Engineer: We start from an antibody Fv against the large ribosomal subunit protein uL18c of Florideophyceae, with each chain numbered sequentially.

The target is: MRNKIKGTSVRPRFYVFRSNKHIYAQIIDDTNNTVLTSSSSISQDIKINYKVKLYGNCKISKVIGCDIANKALKKGITQVVFDRGHKLYHGRIKALAEAAREQGIKF

The starting Fv is: VH: EVQLVESGGGLVQPGGSLRLSCAASGFTLDDAYIHWVRQAPGKGLEWVARINLLIGATRYADSVKGRFTISADTSKNTAYLQMNSLRAEDTAVYYCAKIDFFSDYNTMDVWGQGTLVTVSS VL: DIQMTQSPSSLSASVGDRVTITCRASQDLYMFGTNKLAWYQQKPGKAPKLLIYWASNLQSGVPSRFSGSGSGTDFTLTISSLQPEDFATYYCQQYDYLPRTFGQGTKVEIK

Computed backbone of the complex, before any changes:
Amino acid sequence: MRNKIKGTSVRPRFYVFRSNKHIYAQIIDDTNNTVLTSSSSISQDIKINYKVKLYGNCKISKVIGCDIANKALKKGITQVVFDRGHKLYHGRIKALAEAAREQGIKF
Amino acid sequence: EVQLVESGGGLVQPGGSLRLSCAASGFTLDDAYIHWVRQAPGKGLEWVARINLLIGATRYADSVKGRFTISADTSKNTAYLQMNSLRAEDTAVYYCAKIDFFSDYNTMDVWGQGTLVTVSS
Amino acid sequence: DIQMTQSPSSLSASVGDRVTITCRASQDLYMFGTNKLAWYQQKPGKAPKLLIYWASNLQSGVPSRFSGSGSGTDFTLTISSLQPEDFATYYCQQYDYLPRTFGQGTKVEIK
């Protein structure tokens, strides 16, 4: 069982979690209990902007990773602590994380 | 056949400007990464800039940040590198290279043949 | 930035020789089950050509005499039996973080 991962204002927590159909990402400042930004495959702006319905699960995971990283970078957040939750690492989480790193988020 | 063709290189004085083009054929520039990589004469490869065409996000090497701008015009299926305030150390062959945004291996598998930029008084 | 150091800078070998080129990264390239290391071949006047991705996976169309090995920070490109068409400069590249960085290159000359 993994110990609790915590982020700070300077290096917030990059939390990724999934359900059967969707994937979610959040950048969290645990010291202030604040979600700094988020992205998910269920959000209406993701569906409109990226035509999410047309992509398979790994493709949408790359889009979400790209989106959350771009939003974080626009807020000046460049370094995070990665937290995949309680699930074992697998293809969708990997795809999301690799896309985020390609945008320039360090973890 | 997937191809990239660079153009716009030439001789320019220090402080001058050039715009390089990277014309794509055999695929559409709407869900790819386009990278610019340069090679000074007799030297190795140096990454310069990247545009993520899915979201329009750009990244630059520190050596060119603030002087170079990468962009794309999807109606012309072409990416561009606007180079301002050119210096002698910018002299190089400039290649554009493609990565498919959705590929698993995320490597530069298609390269253009390059265009030479010479910055000299 | 991740610094990439290749060795040797040049070598001279005969057709049929086994050639080994090494590449060292300033930080670990193993992330999410794969090493973010590629090898390229460049002949004079030509663009680089991808040989190997994920440190050890051969790109389609690349002869099986090329192989890559290593993990983390230390990587090797091997040509098991050098052919005349293998006269070229070889570059390693990390693609874990931007800027994507290349080794300084290894020029392979055939006697």

How does it sit?

Analyst: VH CDR-H2 and CDR-H3 lie along the target's helical stretch from Lys59 to Asn70. Both chains meet at its helical residues Glu98, Arg101, Glu102 and Gln103, while VL also reaches loop residues Tyr89, Lys106 and Phe107. All structures and binding effects here are computed estimates that only experiments could confirm.

Engineer: What does VL F32R+D96E do?

Analyst: The modelled interaction gets much weaker. VL Phe32 lies against a broad patch including the target's Phe82, Tyr89, Ala97 and Phe107. Arginine gives up most of it, pairing with Glu98 but sitting near the like-charged Arg101. VL Glu96 also loses the aspartate's salt bridge to Arg101. The starting design remains the parent, the best so far.

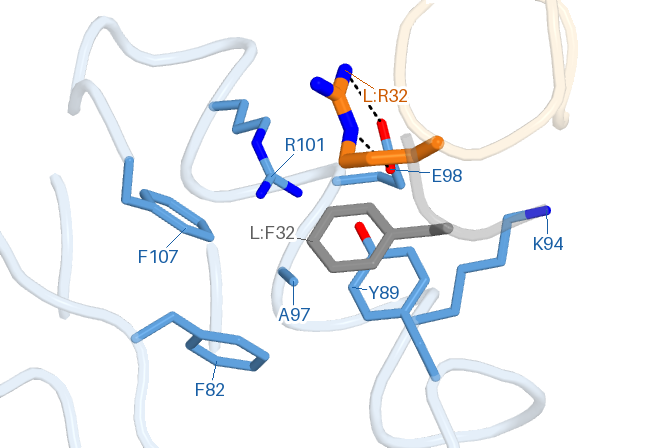
VL F32R near the target's Phe82, Tyr89, Glu98 and Arg101, with the old side chain gray, the new one orange and target residues blue. Here and below, any dashes link polar atoms that lie close in one sampled model; the text follows the consensus of the predictions, so the two can differ.

Engineer: And VH R50L+F102D with VL M31Y+F32V?

Analyst: This mutant's modelled interaction is weaker. VH Leu50 cannot make arginine's hydrogen bond to the backbone of target Glu102, and VH Asp102 trades contact with Lys59 and Val63 for a backbone hydrogen bond to Lys62. VL Val32 keeps only Tyr89, although VL Tyr31 spreads onto Tyr89 and Phe107. The losses apparently outweigh that gain.

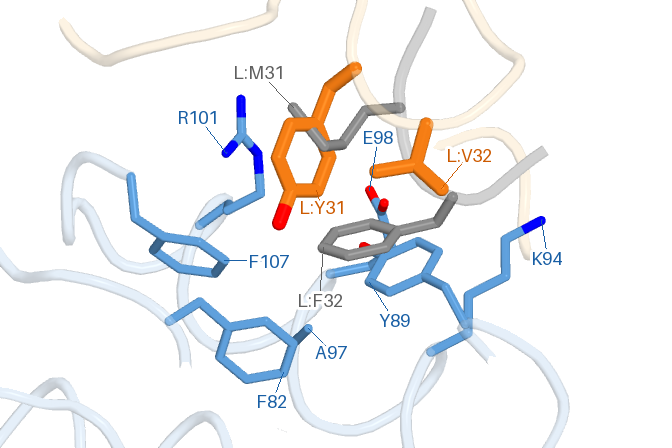
VL F32V and M31Y beside the target's Tyr89, Arg101 and Phe107.

Engineer: What about VH F102V with VL Y97E?

Analyst: The pair weakens the modelled interaction. The smaller VH Val102 still meets target Lys59 but no longer Val63. VL Glu97 only grazes Arg101 and Lys106, where tyrosine rests against both and hydrogen-bonds to Arg101 and the Phe107 backbone. Opposite charge alone seems a poor substitute for that fit.

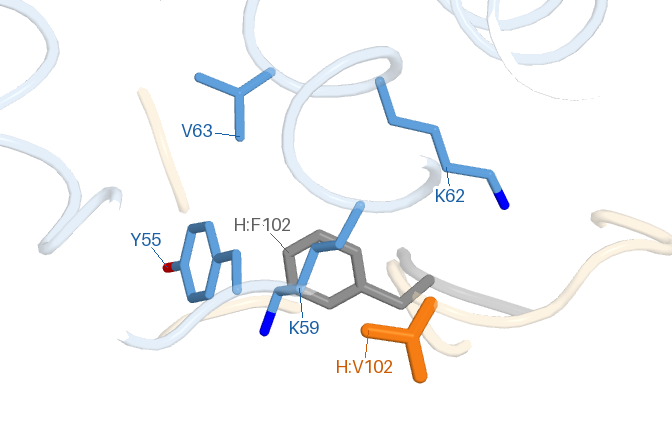
VH F102V with the target's Lys59, Lys62 and Val63.

Engineer: How does VH I99M+N106Y fare?

Analyst: The modelled interaction gets stronger. Flexible VH Met99 reaches target Glu102, which isoleucine does not steadily touch. VH Tyr106 replaces asparagine's hydrogen bond to Glu102 with one to Lys62 and lays its ring against Glu98 and Glu102, spanning the two helical stretches. VH Asp104 also gains a salt bridge to Lys62. Both replacements enter the parent.

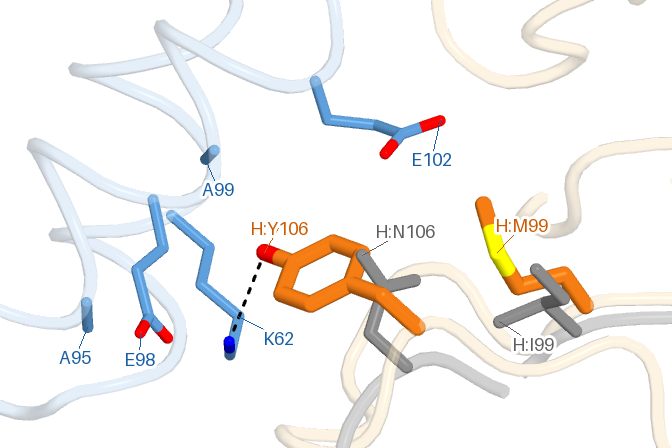
VH N106Y and I99M near the target's Lys62, Glu98 and Glu102.

Engineer: Next, VH I55T with VL R100L?

Analyst: That leaves the modelled interaction far weaker. VH Thr55 keeps the target's Tyr50 and Cys66 but loses Asn70. VL Leu100 gives up the salt bridge to Glu102, and VH Tyr33 switches its hydrogen bond from Gln103 to Glu102. Removing a countercharge from an enclosed glutamate is a plausible cost, though neither replacement is isolated.

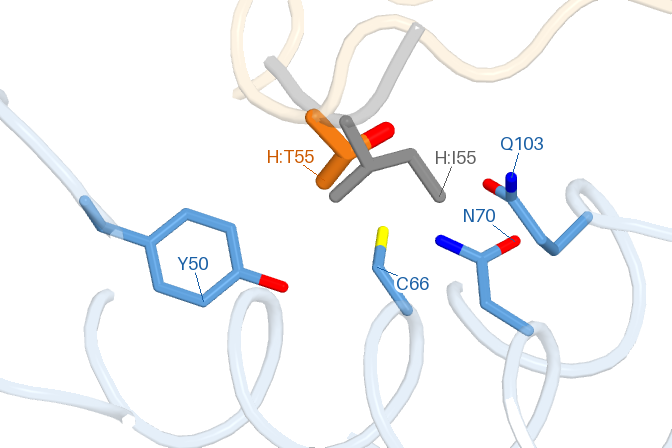
VH I55T beside the target's Tyr50, Cys66 and Asn70.

Engineer: What happens with VL D96Y+L98K?

Analyst: A stronger modelled interaction results. VL Leu98 hardly reaches target Glu102, whereas lysine lies along Glu102 and Gly104 and adds a salt bridge to the glutamate. VL Tyr96 exchanges the salt bridge with Arg101 for close contact and a backbone hydrogen bond, while VL Tyr97 lets go of that arginine. This mutant becomes the parent.

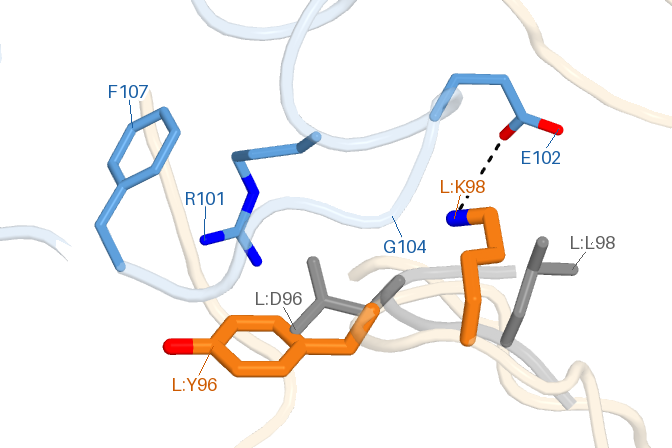
VL L98K and D96Y with the target's Arg101, Glu102 and Gly104.

Engineer: And VH Y106N+T107V?

Analyst: Here the modelled interaction weakens. Back as asparagine, VH residue 106 loses the hydrogen bond to target Lys62 and only brushes Glu98 and Glu102. VH residue 107 has no lasting contact in either form, so the missing tyrosine is the likelier cause.

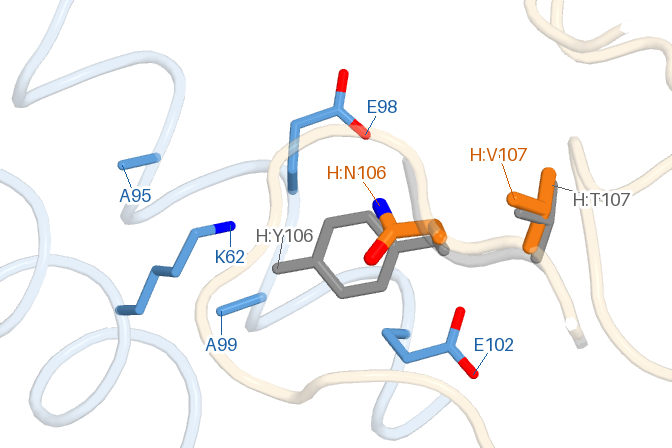
VH Y106N and T107V near the target's Lys62, Glu98 and Glu102.

Engineer: What of VH Y33F+F101P+S103G with VL Y96R?

Analyst: The modelled interaction becomes much weaker. VH Phe33 lacks the hydroxyl that bonds to target Gln103, and VH Pro101 gives up the ring's contact with Val63 and Cys66. VH Gly103 keeps its backbone hydrogen bond to Lys62. VL Arg96 loses touch with Arg101, perhaps through charge repulsion. The blame cannot be divided among them.

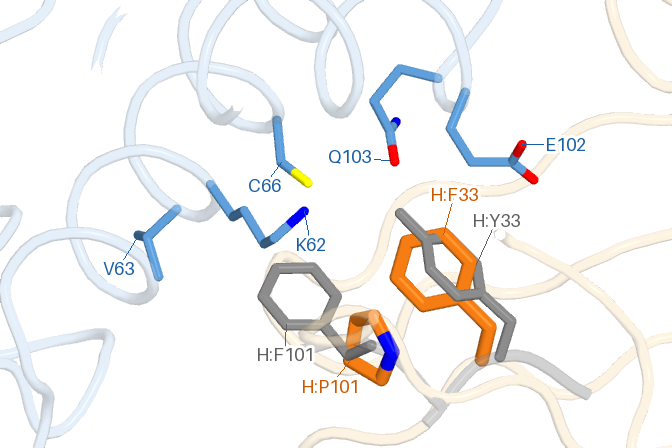
VH Y33F and F101P with the target's Val63, Cys66, Glu102 and Gln103.

Engineer: How about VL Y97V+K98L?

Analyst: Together they make the modelled interaction far weaker. Short VL Val97 no longer reaches target Lys106, and VL Leu98 forfeits the salt bridge to Glu102 and most of its contact there. CDR-L3 probably needs both reach and charge along this edge.

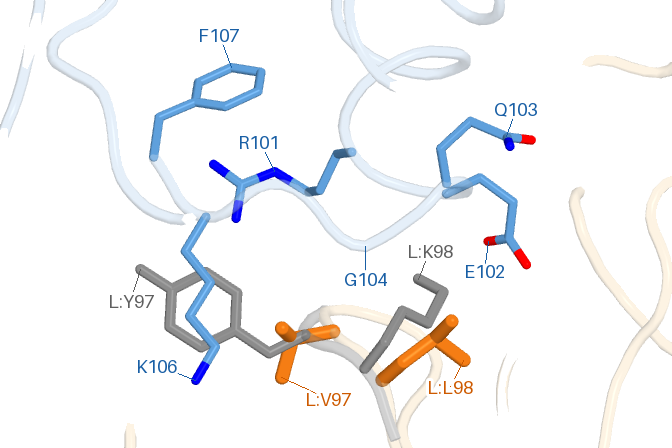
VL K98L and Y97V near the target's Glu102, Gly104 and Lys106.

Engineer: What does VH F101Y with VL Y96Q give?

Analyst: It gives a weaker modelled interaction. VH Tyr101 keeps target Cys66 but loses Lys62 and Val63, and VH Tyr106 loses its hydrogen bond to Lys62, so the added hydroxyl may disturb the loop's seating. VL Gln96 retains the backbone bond to Arg101 without the ring's contact.

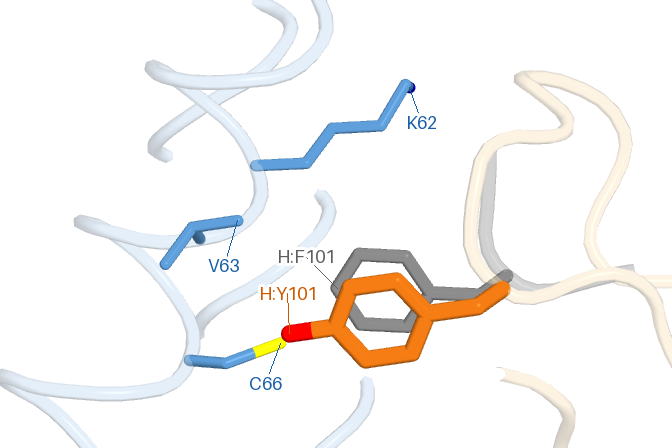
VH F101Y beside the target's Lys62, Val63 and Cys66.

Engineer: And VH F101D+D104E+Y106G with VL R100F?

Analyst: The modelled interaction is far weaker. No reliable binding arrangement emerges, so the new contacts are unknown. In the parent, the three VH positions all engage target Lys62 and VL Arg100 pairs with Glu102, so several supports change at once.

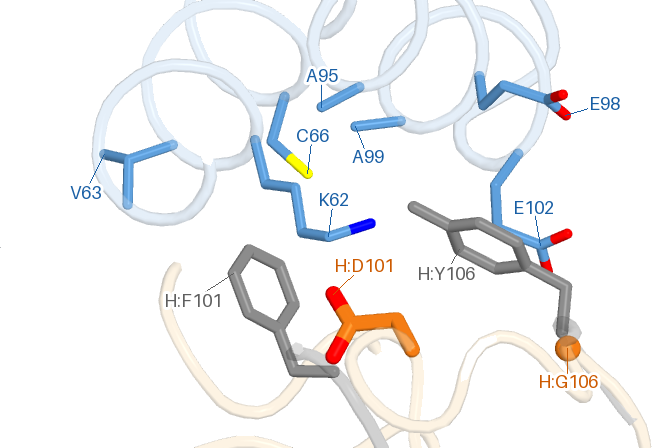
VH F101D and Y106G laid onto the parent's pose, near the target's Lys62, Cys66 and Glu102.

Engineer: What about VH F102I+Y106N?

Analyst: Again the modelled interaction gets much weaker, with the Fv's placement uncertain. The parent's VH Phe102 covers target Lys59 and Val63, and VH Tyr106 links Lys62 to the glutamates. The earlier mutant with Y106N suffers less, which suggests that losing both rings compounds the damage.

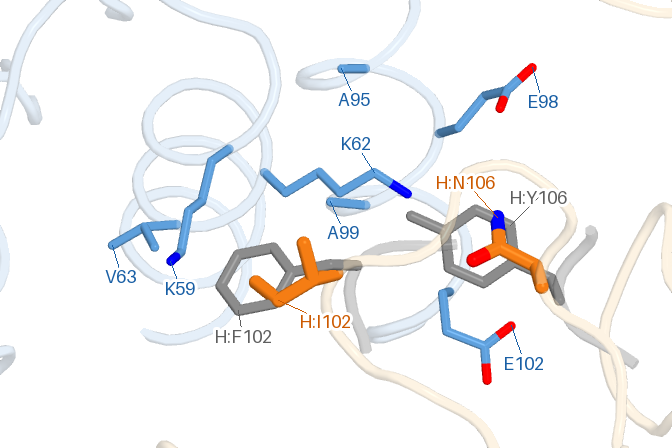
VH Y106N and F102I laid onto the parent's pose, near the target's Lys59, Val63 and Glu102.

Engineer: How does VH A32K+F101I+T107V with VL M31F do?

Analyst: This combination strengthens the modelled interaction. VL Phe31 extends methionine's contact with target Arg101 to Tyr89 and Phe107, while VL Phe32 withdraws to Tyr89. VH Ile101 only skims Lys62 and Cys66, but VH Phe102 gains Tyr55 and Lys62, and VH Ala57 meets Asn70. VH Lys32 and Val107 make no steady contact. The redistributed aromatic contacts may explain the gain, though no replacement earns individual credit. All four join the parent.

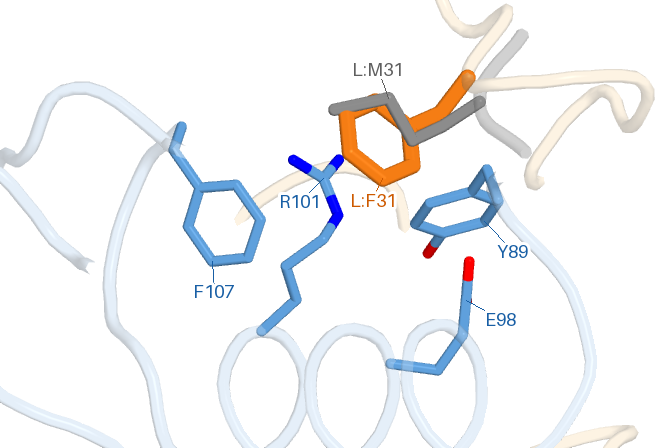
VL M31F with the target's Tyr89, Arg101 and Phe107.

Engineer: Then VH N52H with VL F32V?

Analyst: The modelled interaction turns much weaker. VH His52 touches target Cys66 but loses asparagine's hydrogen bond to Gln103, and VH contacts with Asn70 and Tyr55 slip too. VL Val32 still meets Tyr89, which points toward the histidine without proving it responsible.

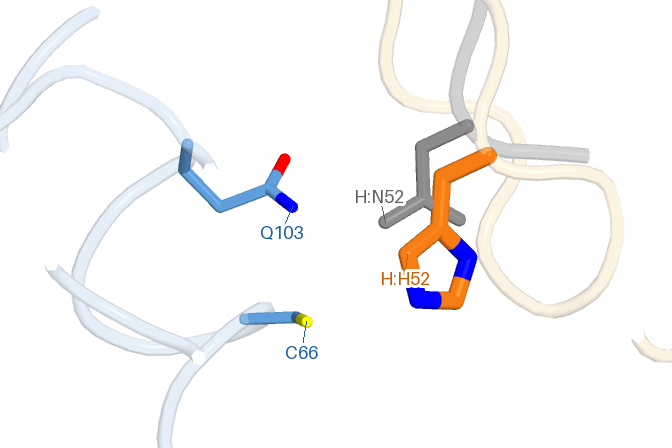
VH N52H near the target's Cys66 and Gln103.

Engineer: And VH I101V with VL Y97L?

Analyst: The modelled interaction is essentially unchanged. VH Val101 is as marginal at the interface as isoleucine, and VL Leu97 rests against target Lys106 as tyrosine does. In this parent, a long enough nonpolar side chain seems sufficient there. Neither replacement is carried forward.

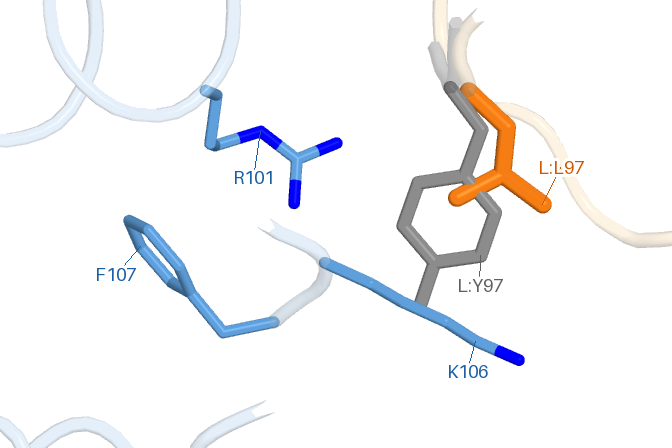
VL Y97L beside the target's Arg101, Lys106 and Phe107.

Engineer: What comes of VH H35R+R50S?

Analyst: The modelled interaction ends up weaker. VH Arg35 forms a salt bridge with target Glu102, which histidine scarcely touches, but VH Ser50 loses the hydrogen bond arginine now makes to the Gln103 backbone. Glu102 already has two positive partners, so a third may add little.

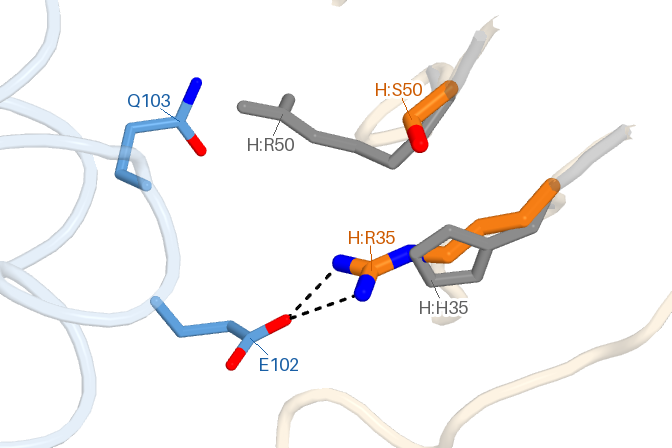
VH R50S and H35R with the target's Glu102 and Gln103.

Engineer: What about VL Y96S+K98L?

Analyst: They weaken the modelled interaction. VL Ser96 keeps the backbone hydrogen bond to target Arg101 and adds another, but VL Leu98 retains only Gly104, losing Glu102 and its salt bridge. Both mutants that remove this lysine fare worse, consistent with its charge mattering.

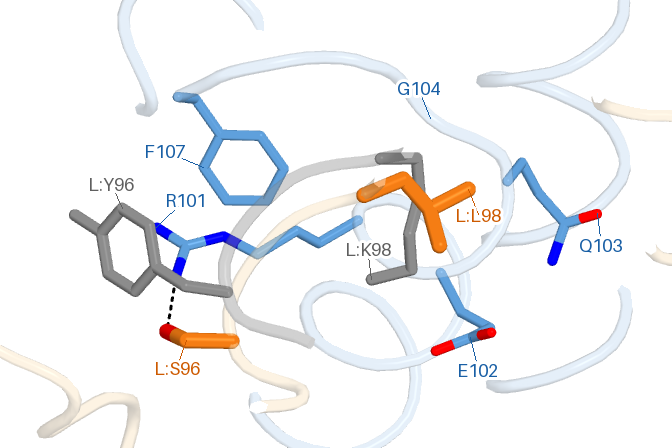
VL K98L and Y96S near the target's Arg101, Glu102 and Gly104.

Engineer: Which design is best overall?

Analyst: The parent carrying VH A32K+I99M+F101I+N106Y+T107V and VL M31F+D96Y+L98K. Its modelled interaction is far stronger than the starting design's, and its interface is confidently predicted.

Its sequence is: VH: EVQLVESGGGLVQPGGSLRLSCAASGFTLDDKYIHWVRQAPGKGLEWVARINLLIGATRYADSVKGRFTISADTSKNTAYLQMNSLRAEDTAVYYCAKMDIFSDYYVMDVWGQGTLVTVSS VL: DIQMTQSPSSLSASVGDRVTITCRASQDLYFFGTNKLAWYQQKPGKAPKLLIYWASNLQSGVPSRFSGSGSGTDFTLTISSLQPEDFATYYCQQYYYKPRTFGQGTKVEIK

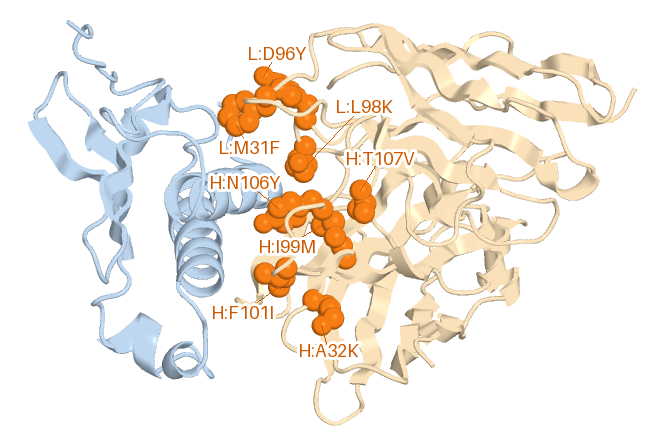
The whole final complex, with the target pale blue, the binder pale orange and side chains that differ from the start as orange spheres.

Engineer: So what does this target want from a binder?

Analyst: The predictions favor surrounding target Glu102 with positive charge from VL Lys98 and Arg100, alongside VH Tyr33, Met99 and Tyr106. They favor hydrogen-bonding partners for Gln103 at VH Tyr33, Arg50 and Asn52. Aromatic rings suit VH 102 and 106, around the target's Lys62, and VL 31 and 32, toward its Tyr89. VH 55 appears to suit isoleucine against Cys66 and Asn70, and VL 97 tyrosine or leucine against Lys106.

They disfavor arginine at VL 32 or 96, near target Arg101, along with shrinking the rings at VH 102 and 106 or stripping away the partners of Glu102 and Gln103. Because every mutant combines replacements, each single-position preference remains an inference.